# An antibody Fv against a cystatin-B-like protein

The binder covers a protruding loop on a cystatin-B-like protein from Pygocentrus nattereri, along with the flanking strands and part of a helix. The loop presents a leucine, a tryptophan and a lysine, and the helix adds an arginine.

Target sequence: MTTMCSRPNTANQNIQTYCDEVKPRVDSRTGKTHDVFIAKTYITKPGDQTVYLVKVHVGGDTYYHVKLMKNPAALWNKAVLQSTQIGMKLNDPLQF

Starting Fv: VH: EVKLLESGPGLVAPSESLSITCTISGFSLSDYAISWIRQPPGKGLEWLGVINPKGRTHFNSLFKSRLSITRDNSKSQVFLEMDSLQTDDTAMYYCAKHNKRDYIEYWGQGTSVTVSS VL: EIVMTQSPKFMSTSIGDRVNITCKATQNIFDQLTWYQQKPGQSPQALIFLADERQTGVPARFTGSGSGTDFTLTINNVKSEDLADYFCLQTLSDQATFGSGTKLEIK

This is the structural model for those sequences.
Amino acid sequence: MTTMCSRPNTANQNIQTYCDEVKPRVDSRTGKTHDVFIAKTYITKPGDQTVYLVKVHVGGDTYYHVKLMKNPAALWNKAVLQSTQIGMKLNDPLQF
Amino acid sequence: EVKLLESGPGLVAPSESLSITCTISGFSLSDYAISWIRQPPGKGLEWLGVINPKGRTHFNSLFKSRLSITRDNSKSQVFLEMDSLQTDDTAMYYCAKHNKRDYIEYWGQGTSVTVSS
Amino acid sequence: EIVMTQSPKFMSTSIGDRVNITCKATQNIFDQLTWYQQKPGQSPQALIFLADERQTGVPARFTGSGSGTDFTLTINNVKSEDLADYFCLQTLSDQATFGSGTKLEIK
């Protein structure tokens, strides 16, 4: 039995907001202040807490795959950064 | 300048209710969450609950049946109510401001509450 | 409920020493850990957010490390003003929980 993850979705304002919330952590962990940090596409893994894997444009032809958790029903108004995969290209597929 | 000041009754008889007011300045309750924390004498910290910028609350499950957190944004005040106090509810009670990233950042000076007959 | 186990409970050290204080979580909390300092007679003050980000004004000799379930607060070059209780707090879940605390004494 294979349940496909969602096809990549075009990022919307909510996804950009989640990325902006974790951007300070991404900057800290990479040692770089990103002037360009634009969510392009994403996939989700459902569960008690939804996990987002987001293709983020960071300038030029360089992309990150940013994995974050956001519970839209949560009392706490924060996104939790799980991982950052650096050095990606536009056509590198989003995979959990 | 961010300030939080707790004001409570000091002494409460067993089985009675506690009411503490947290008065804030230097920020808006519509922008920042407030947590309540207590510290029994000589012991560690216990998180009691939170009220978020939208006015929603969540409580520590151990105290949930006895707690209420409310606020009055026009007066810059948050209120903690606790029912059915016993002597082991004796503690210093704090309110604390969350930062923009929703982590507990600034604490009030605390107010001492003693539960005694 | 996520339980935070903090060790040691007590530590006695000398000025200039390096001190490690640990917190262990019963489940993965990623980086959702804050360290607090409580000097005698005072309310707690934030030291380090998100496991390793110092609050403004906190000296560089305080560092935080770890992720997942194991976290460490390191105090390098201990000074007399570091006499305090130290607490960790997890905020991954809707019910935040404190570690049990570490009392740091200066010889």
């Amino acid at each position: 039995m294979t349940t496909m993850c969602s096809r990549p979705n075009t990022a919307n304002q909510n996804i950009q907001t989640y990325c902006d919330e974790v951007k300070p952590r991404v900057d800290s962990r990479t040692g770089k202040t990103h002037d360009v940090f634009i969510a392009k596409t994403y996939i989700t893994k459902p569960g008690d807490q939804t996990v987002y894997l987001v293709k983020v444009h960071v300038g030029g032809d360089t992309y990150y795959h940013v994995k974050l958790m956001k519970n839209p029903a949560a009392l706490w108004n924060k996104a939790v950064l799980q991982s950052t995969q650096i050095g990606m290209k536009l056509n590198d597929p989003l995979q959990f | 300048e961010v300030k939080l000041l707790e004001s409570g009754p000091g002494l409460v008889a067993p089985s009675e209710s506690l009411s503490i007011t947290c008065t804030i300045s230097g920020f808006s309750l519509s922008d920042y969450a407030i947590s309540w924390i207590r510290q029994p004498p000589g012991k560690g910290l216990e998180w009691l609950g939170v009220i978020n910028p939208k006015g929603r609350t969540h409580f520590n499950s151990l105290f949930k049946s006895r707690l209420s957190i409310t606020r009055d944004n026009s007066k810059s005040q948050v209120f903690l109510e606790m029912d059915s106090l016993q002597t082991d509810d004796t503690a210093m009670y704090y309110c604390a401001k969350h930062n923009k990233r929703d982590y507990i950042e600034y604490w009030g000076q605390g107010t001492s509450v003693t539960v005694s007959s | 409920e996520i339980v935070m186990t903090q060790s040691p409970k007590f530590m006695s050290t000398s000025i200039g020493d390096r001190v490690n204080i640990t917190c262990k979580a019963t489940q993965n909390i990623f980086d959702q850990l804050t360290w607090y300092q409580q000097k005698p007679g005072q309310s707690p003050q934030a030291l380090i957010f998100l496991a390793d980000e110092r609050q403004t004004g906190v000296p560089a000799r305080f560092t935080g490390s770890g992720s997942g379930t194991d976290f460490t607060l390191t105090i390098n070059n201990v000074k007399s003003e570091d006499l305090a209780d130290y607490f960790c707090l997890q905020t991954l879940s809707d019910q935040a929980t404190f570690g049990s605390g570490t009392k740091l004494e200066i010889k």

Structures and outcomes here are computed rather than measured, with each mutation's effect inferred from how a predicted interface is rated. Numbering runs sequentially along each chain, not by an antibody scheme. Binder residues are labelled heavy or light, and all others belong to the target.

## Around the target's leucine and tryptophan

In round 1, heavy p.His58Glu + light p.Phe30Trp outperforms the starting design in silico and is carried forward. Heavy Glu58 lies against Leu75, as the histidine did. The larger ring of light Trp30 keeps Val80 and Gln82 but leaves Met69. Elsewhere, new packing forms around Leu75 and Trp76, while hydrogen bonds to Trp76 and Lys78 disappear. Better burial of the loop may outweigh those losses, though neither mutation can be credited alone.

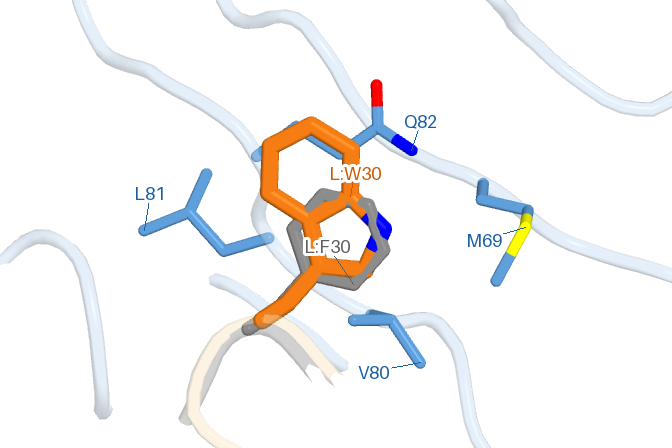
Light p.Phe30Trp beside Met69, Val80 and Gln82, with the old side chain gray, the new one orange and target residues blue. Here and below, any dashes link polar atoms that lie close in one sampled model; the discussion ignores those that don't recur across predictions.

Round 2 adds heavy p.Thr57Lys + light p.Ala96Leu, which outperforms the best design so far in silico, so both stay. Heavy Thr57 only grazed Leu75, and the lysine makes no lasting contact. Light Leu96 offers Trp76 more hydrophobic surface than alanine did, a plausible but unisolated source of the gain. Heavy Ala33 now meets Trp76 as heavy Trp47 lets go, and heavy Arg101 takes over from heavy Tyr103 against Lys78.

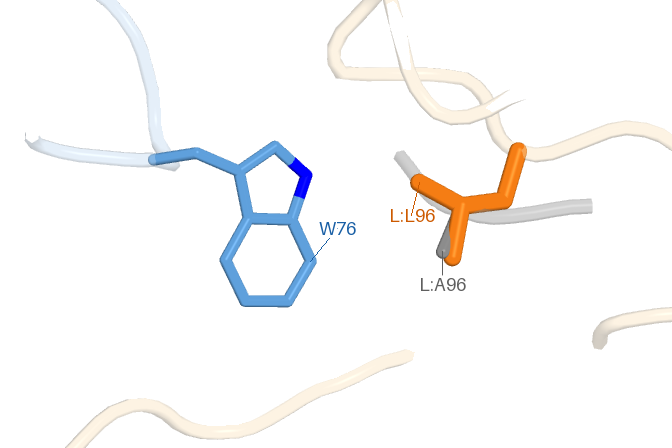
Light p.Ala96Leu next to Trp76.

## CDR-H3 and CDR-L3 along the target loop

Heavy p.Asp102Ala, in round 3, underperforms in silico and is dropped. Alanine still touches Trp76 and Lys78 but cannot form the aspartate's salt bridge to that lysine. Heavy Arg101 also loses Lys78 and its hydrogen bond to the Ala79 backbone. The carboxylate probably helps the two positive side chains sit close together.

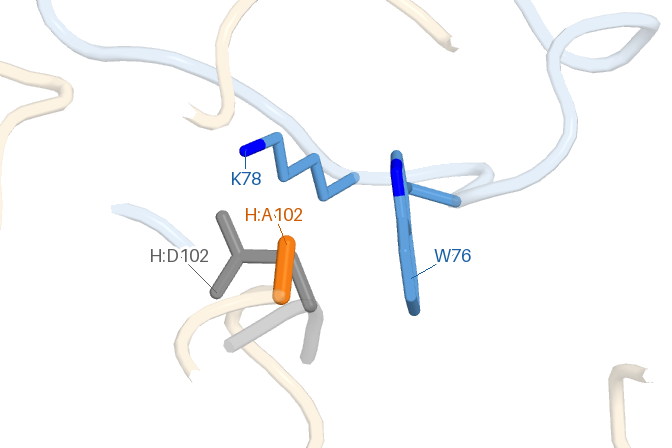
Heavy p.Asp102Ala with Trp76 and Lys78.

With light p.Gln95Glu, round 4 outperforms the best design so far in silico and takes its place. Neither side chain holds a steady contact with the target, so direct contacts do not explain the gain. Nearby, light Thr91 regains a hydrogen bond to Lys78 and light Asp94 gains a backbone hydrogen bond with Trp76, while some heavy-chain packing on the loop is lost. The glutamate may act indirectly, by changing how CDR-L3 sits.

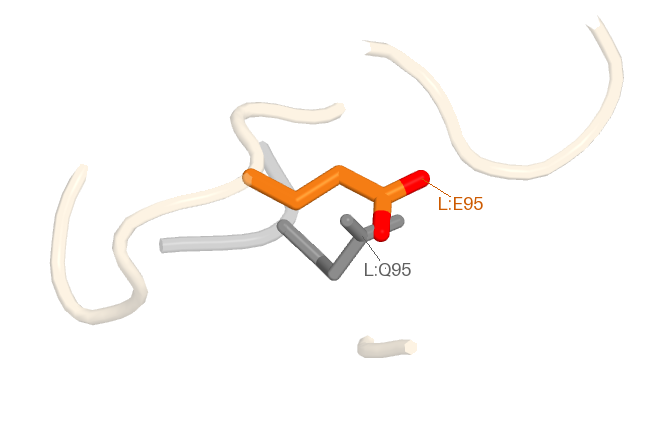
Light p.Gln95Glu, with no target residue near enough to draw.

Round 5 brings heavy p.Arg101Val + heavy p.Asp102Asn and underperforms by a wide margin in silico, leaving the round 4 design in place. The short valine only brushes Trp76 and Lys78, and the hydrogen bond to the Ala79 backbone is gone. The neutral asparagine rests on Trp76 instead of pairing with Lys78. CDR-H3 seems to have lost its polar hold on the loop.

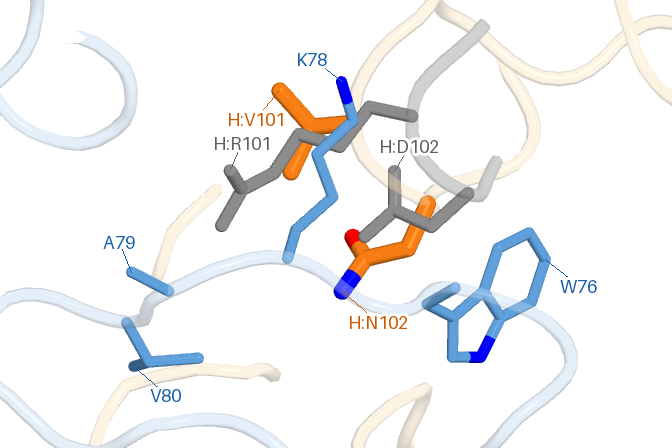
Heavy p.Arg101Val + heavy p.Asp102Asn with Trp76, Lys78, Ala79 and Val80.

## The helix arginine and the tryptophan pocket

In round 6, heavy p.Ala33Val + light p.Asp52Asn underperforms in silico and is not kept. Valine touches Trp76 as alanine did. On the helix, the salt bridge from light Asp52 to Arg25 becomes a hydrogen bond from an uncharged amide, and light Thr91 loses a hydrogen bond to Lys78. Weaker charge pairing is a reasonable explanation, but the valine's bulk could also matter.

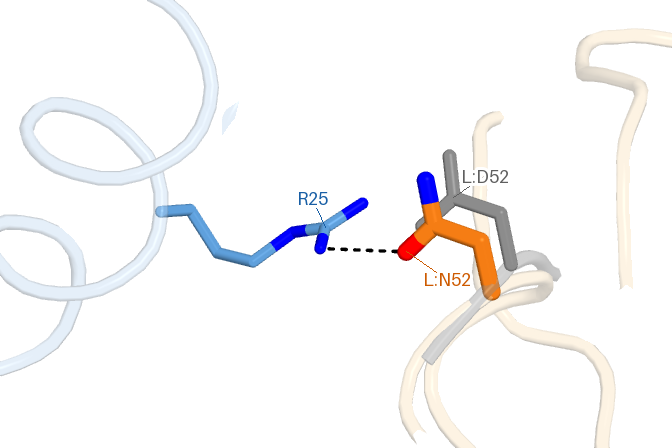
Light p.Asp52Asn facing Arg25.

Light p.Thr91Val + light p.Leu96Thr, in round 7, underperforms sharply in silico and is discarded. Valine has threonine's shape without its hydroxyl, and both the side-chain and backbone hydrogen bonds with Lys78 vanish. Light Thr96 still meets Trp76, with a smaller, more polar surface than leucine. Heavy Arg101 comes away from the loop too. Each site arguably receives the chemistry better suited to the other.

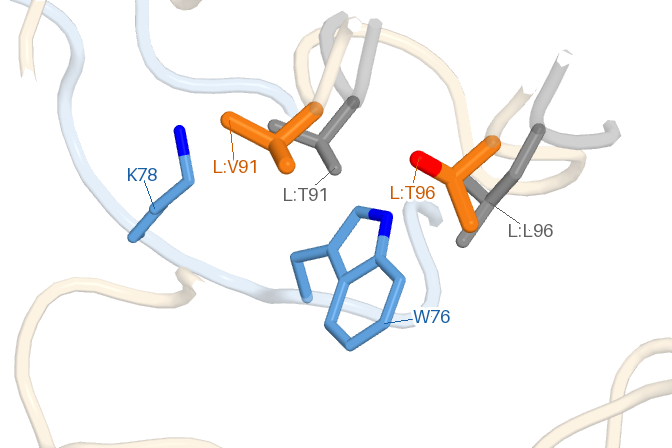
Light p.Thr91Val + light p.Leu96Thr beside Trp76 and Lys78.

Round 8 makes heavy p.Val50His alone, which greatly underperforms in silico, so the valine stays. Valine touches both Leu75 and Trp76, whereas histidine keeps only Leu75. Heavy Arg56 loses its hydrogen bond to the Ala73 backbone, and heavy Arg101 leaves Lys78. A larger, polar ring apparently fits poorly against this hydrophobic pair.

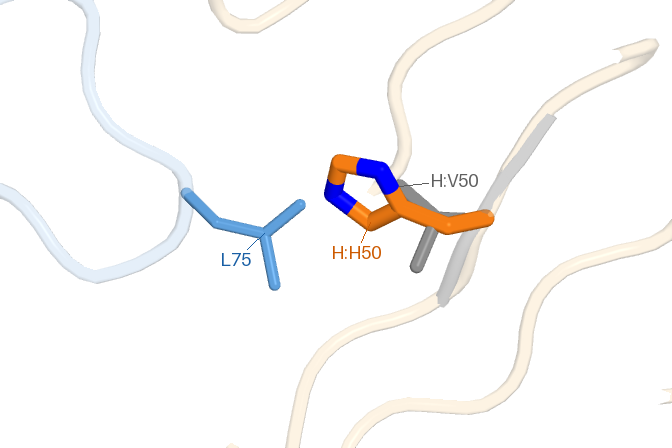
Heavy p.Val50His near Leu75, with the old binder laid onto the new pose.

## CDR-L2 and the loop's polar contacts

For round 9, heavy p.Asp102Asn + light p.Leu50Arg underperforms severely in silico and is set aside. The complex cannot be modelled with confidence, so the new contacts are unknown. The aspartate had paired with Lys78 and the leucine had lain against Arg25. Removing an acid and adding a base may be unfavorable opposite these positive residues.

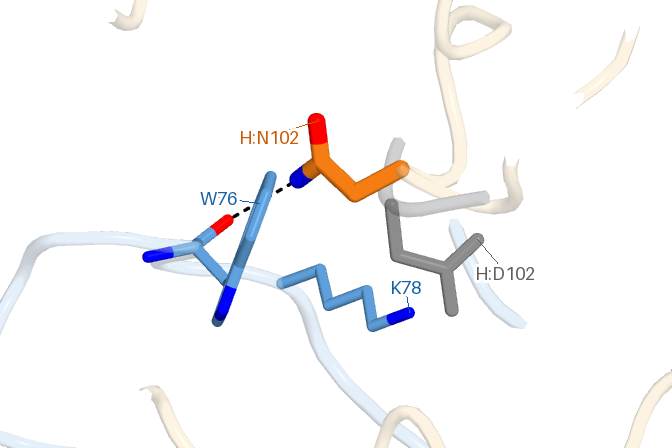
Heavy p.Asp102Asn with Trp76 and Lys78.

Round 10, light p.Leu50Tyr + light p.Asp94Val, substantially underperforms in silico, and neither mutation is retained. Tyrosine preserves the leucine's packing and backbone hydrogen bond with Arg25. Light Asp94 had fitted against Ala74 and Leu75 and made hydrogen bonds with Leu75 and Trp76, whereas valine merely skims the loop. The contacts point toward the valine, although the pair does not isolate it.

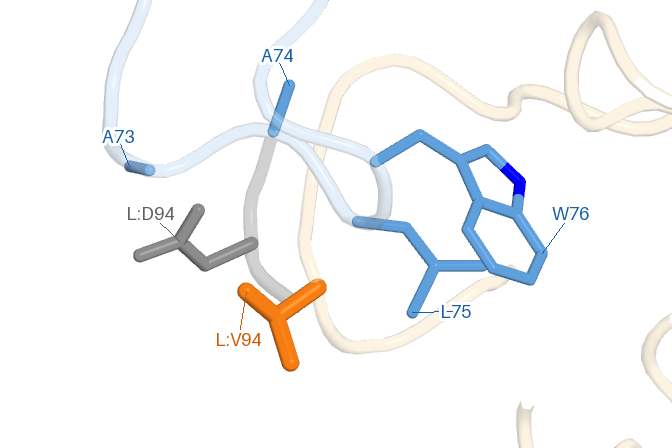
Light p.Asp94Val along Ala73, Ala74, Leu75 and Trp76.

Heavy p.Arg56Met + heavy p.Arg101His underperforms markedly in silico in round 11, so both arginines remain. Methionine keeps Leu75 but loses the hydrogen bond to the Ala73 backbone. Histidine lies against Lys78 and makes a backbone hydrogen bond with it, but gives up Ala79. Packing survives at both sites, which suggests that arginine's reach to the target backbone matters.

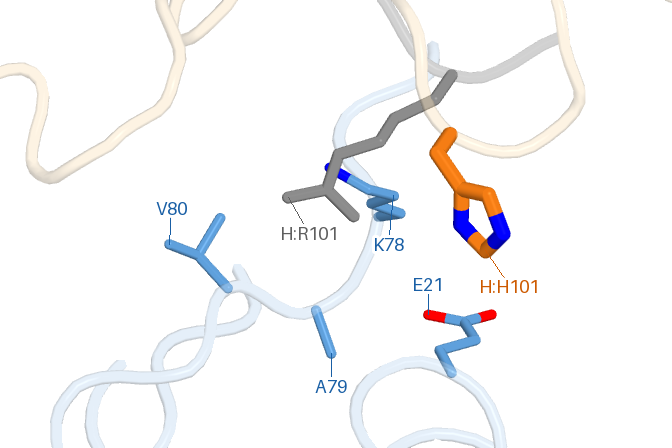
Heavy p.Arg101His with Glu21, Lys78, Ala79 and Val80.

In round 12, heavy p.Arg56Ser + heavy p.Asp102Glu underperforms by a large margin in silico and is dropped. Serine holds neither Ala73 nor Leu75. Glutamate keeps the negative charge and touches Trp76 and Lys78, yet forms no salt bridge. Side-chain length may matter as well as charge, though the serine could account for the outcome.

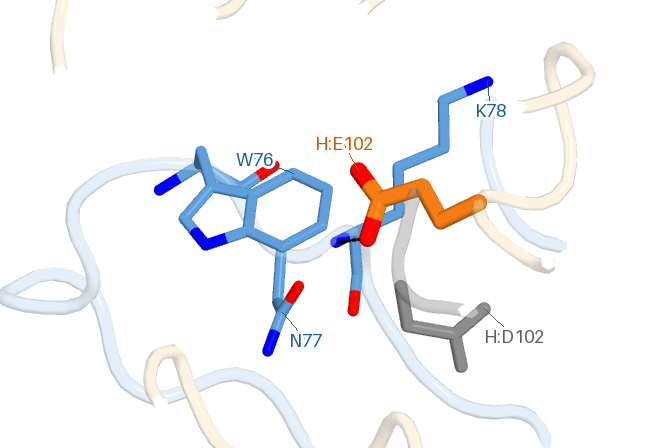
Heavy p.Asp102Glu beside Trp76, Asn77 and Lys78.

## The neighbouring strands and helix

Round 13 introduces light p.Leu92Phe, which strongly underperforms in silico and is not carried forward. Leucine made only glancing contact with Met69 and Lys78. Phenylalanine settles against Met69 and Asn71 and adds a backbone hydrogen bond with Asn71, but heavy Arg101 loses Lys78 and Ala79. The extra local contact may come at the cost of shifting CDR-H3.

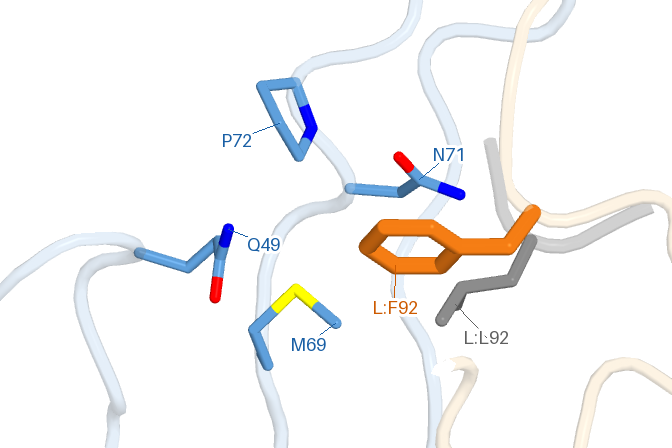
Light p.Leu92Phe among Gln49, Met69, Asn71 and Pro72.

With heavy p.Arg101Phe + light p.Asp31Gln, round 14 underperforms severely in silico and is discarded. The binder's placement is too uncertain to read contacts from. On chemistry alone, phenylalanine's side chain cannot donate a hydrogen bond to Ala79, and glutamine cannot replace the aspartate's salt bridge to Arg25.

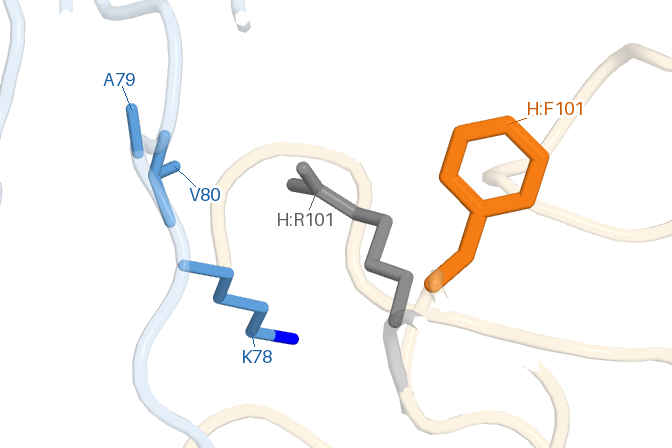
Heavy p.Arg101Phe near Lys78, Ala79 and Val80, with the variant laid onto the earlier design's pose.

## The walls around Trp76 and Lys78

Heavy p.Asp102Pro + light p.Leu96Tyr, in round 15, greatly underperforms in silico and is not kept. Proline touches Trp76 and gives up the salt bridge to Lys78. Tyrosine keeps the leucine's contact with Trp76 and adds a hydrogen bond, but heavy Val50 loses both Leu75 and Trp76. The missing charge, a constrained backbone or a crowded pocket could each contribute.

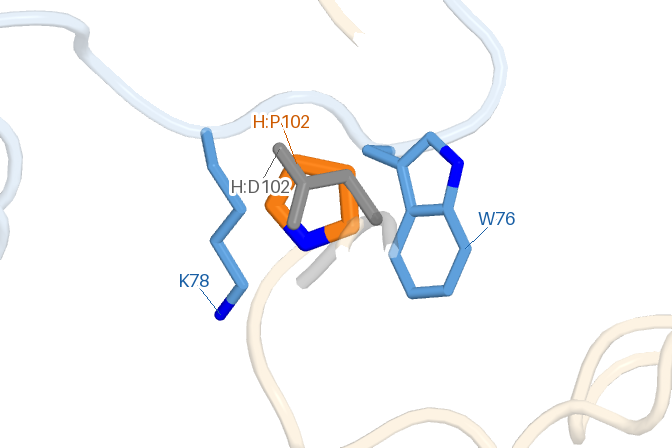
Heavy p.Asp102Pro next to Trp76 and Lys78.

Round 16 pairs heavy p.Ala33Ile + light p.Thr91Ala and underperforms sharply in silico, so both are dropped. Isoleucine maintains contact with Trp76. Light Ala91 keeps the backbone hydrogen bond with Lys78 but lacks the hydroxyl for the side-chain one, and heavy Arg101 again disengages. Either the added bulk or the lost hydroxyl may unsettle the loop.

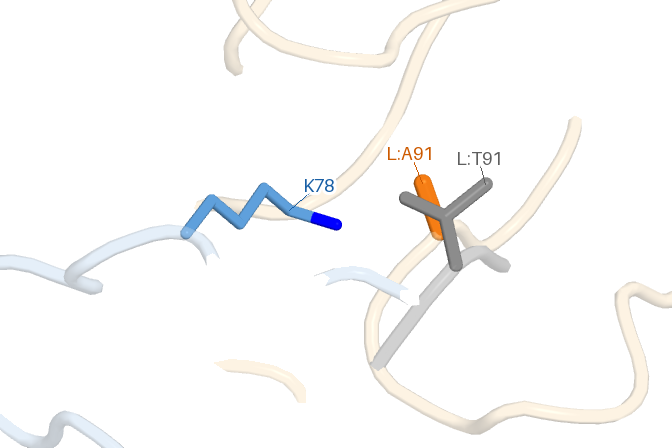
Light p.Thr91Ala beside Lys78.

## The whole interface

The best design overall comes from round 4 and far outperforms the start in silico. It carries heavy p.Thr57Lys + heavy p.His58Glu + light p.Phe30Trp + light p.Gln95Glu + light p.Ala96Leu, and its interface is predicted with confidence.

Final Fv: VH: EVKLLESGPGLVAPSESLSITCTISGFSLSDYAISWIRQPPGKGLEWLGVINPKGRKEFNSLFKSRLSITRDNSKSQVFLEMDSLQTDDTAMYYCAKHNKRDYIEYWGQGTSVTVSS VL: EIVMTQSPKFMSTSIGDRVNITCKATQNIWDQLTWYQQKPGQSPQALIFLADERQTGVPARFTGSGSGTDFTLTINNVKSEDLADYFCLQTLSDELTFGSGTKLEIK

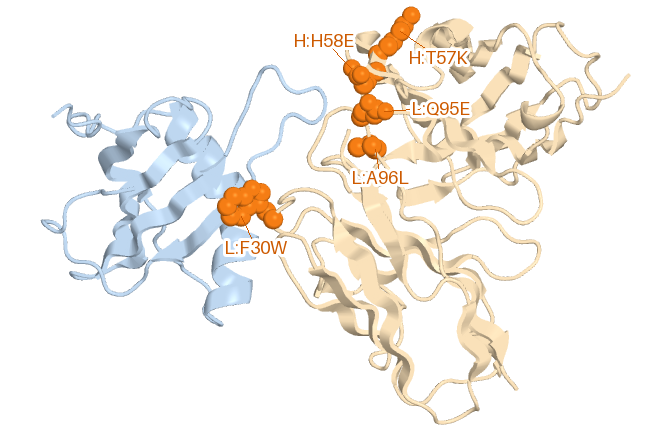
The final complex, with the target pale blue, the binder pale orange and side chains that differ from the start as orange spheres.

The predictions favor a snug, largely aliphatic pocket for Leu75 and Trp76, formed by heavy Ala33, heavy Val50 and light Leu96 alongside heavy His98. At Lys78 they favor the short acid of heavy Asp102, with hydrogen bonds from light Thr91 and light Gln32. The loop's backbone is best served by the long donors heavy Arg56 and heavy Arg101, and by polar light Asp94. Arg25 is met by light Leu50 and an acidic cluster of light Asp31, light Asp52 and light Glu53, while aromatic light Trp30 covers Val80 and Gln82. Just outside the contact surface, light Glu95 is preferred to glutamine.

Single mutations argue against removing the acid of heavy Asp102, putting a polar ring in place of heavy Val50, or enlarging light Leu92 to phenylalanine. Paired mutations suggest, less directly, avoiding the loss of either backbone-binding arginine, the light Thr91 hydroxyl or the acids facing Arg25. Overall, the predictions favor preserving this polar network over adding contacts that disturb it.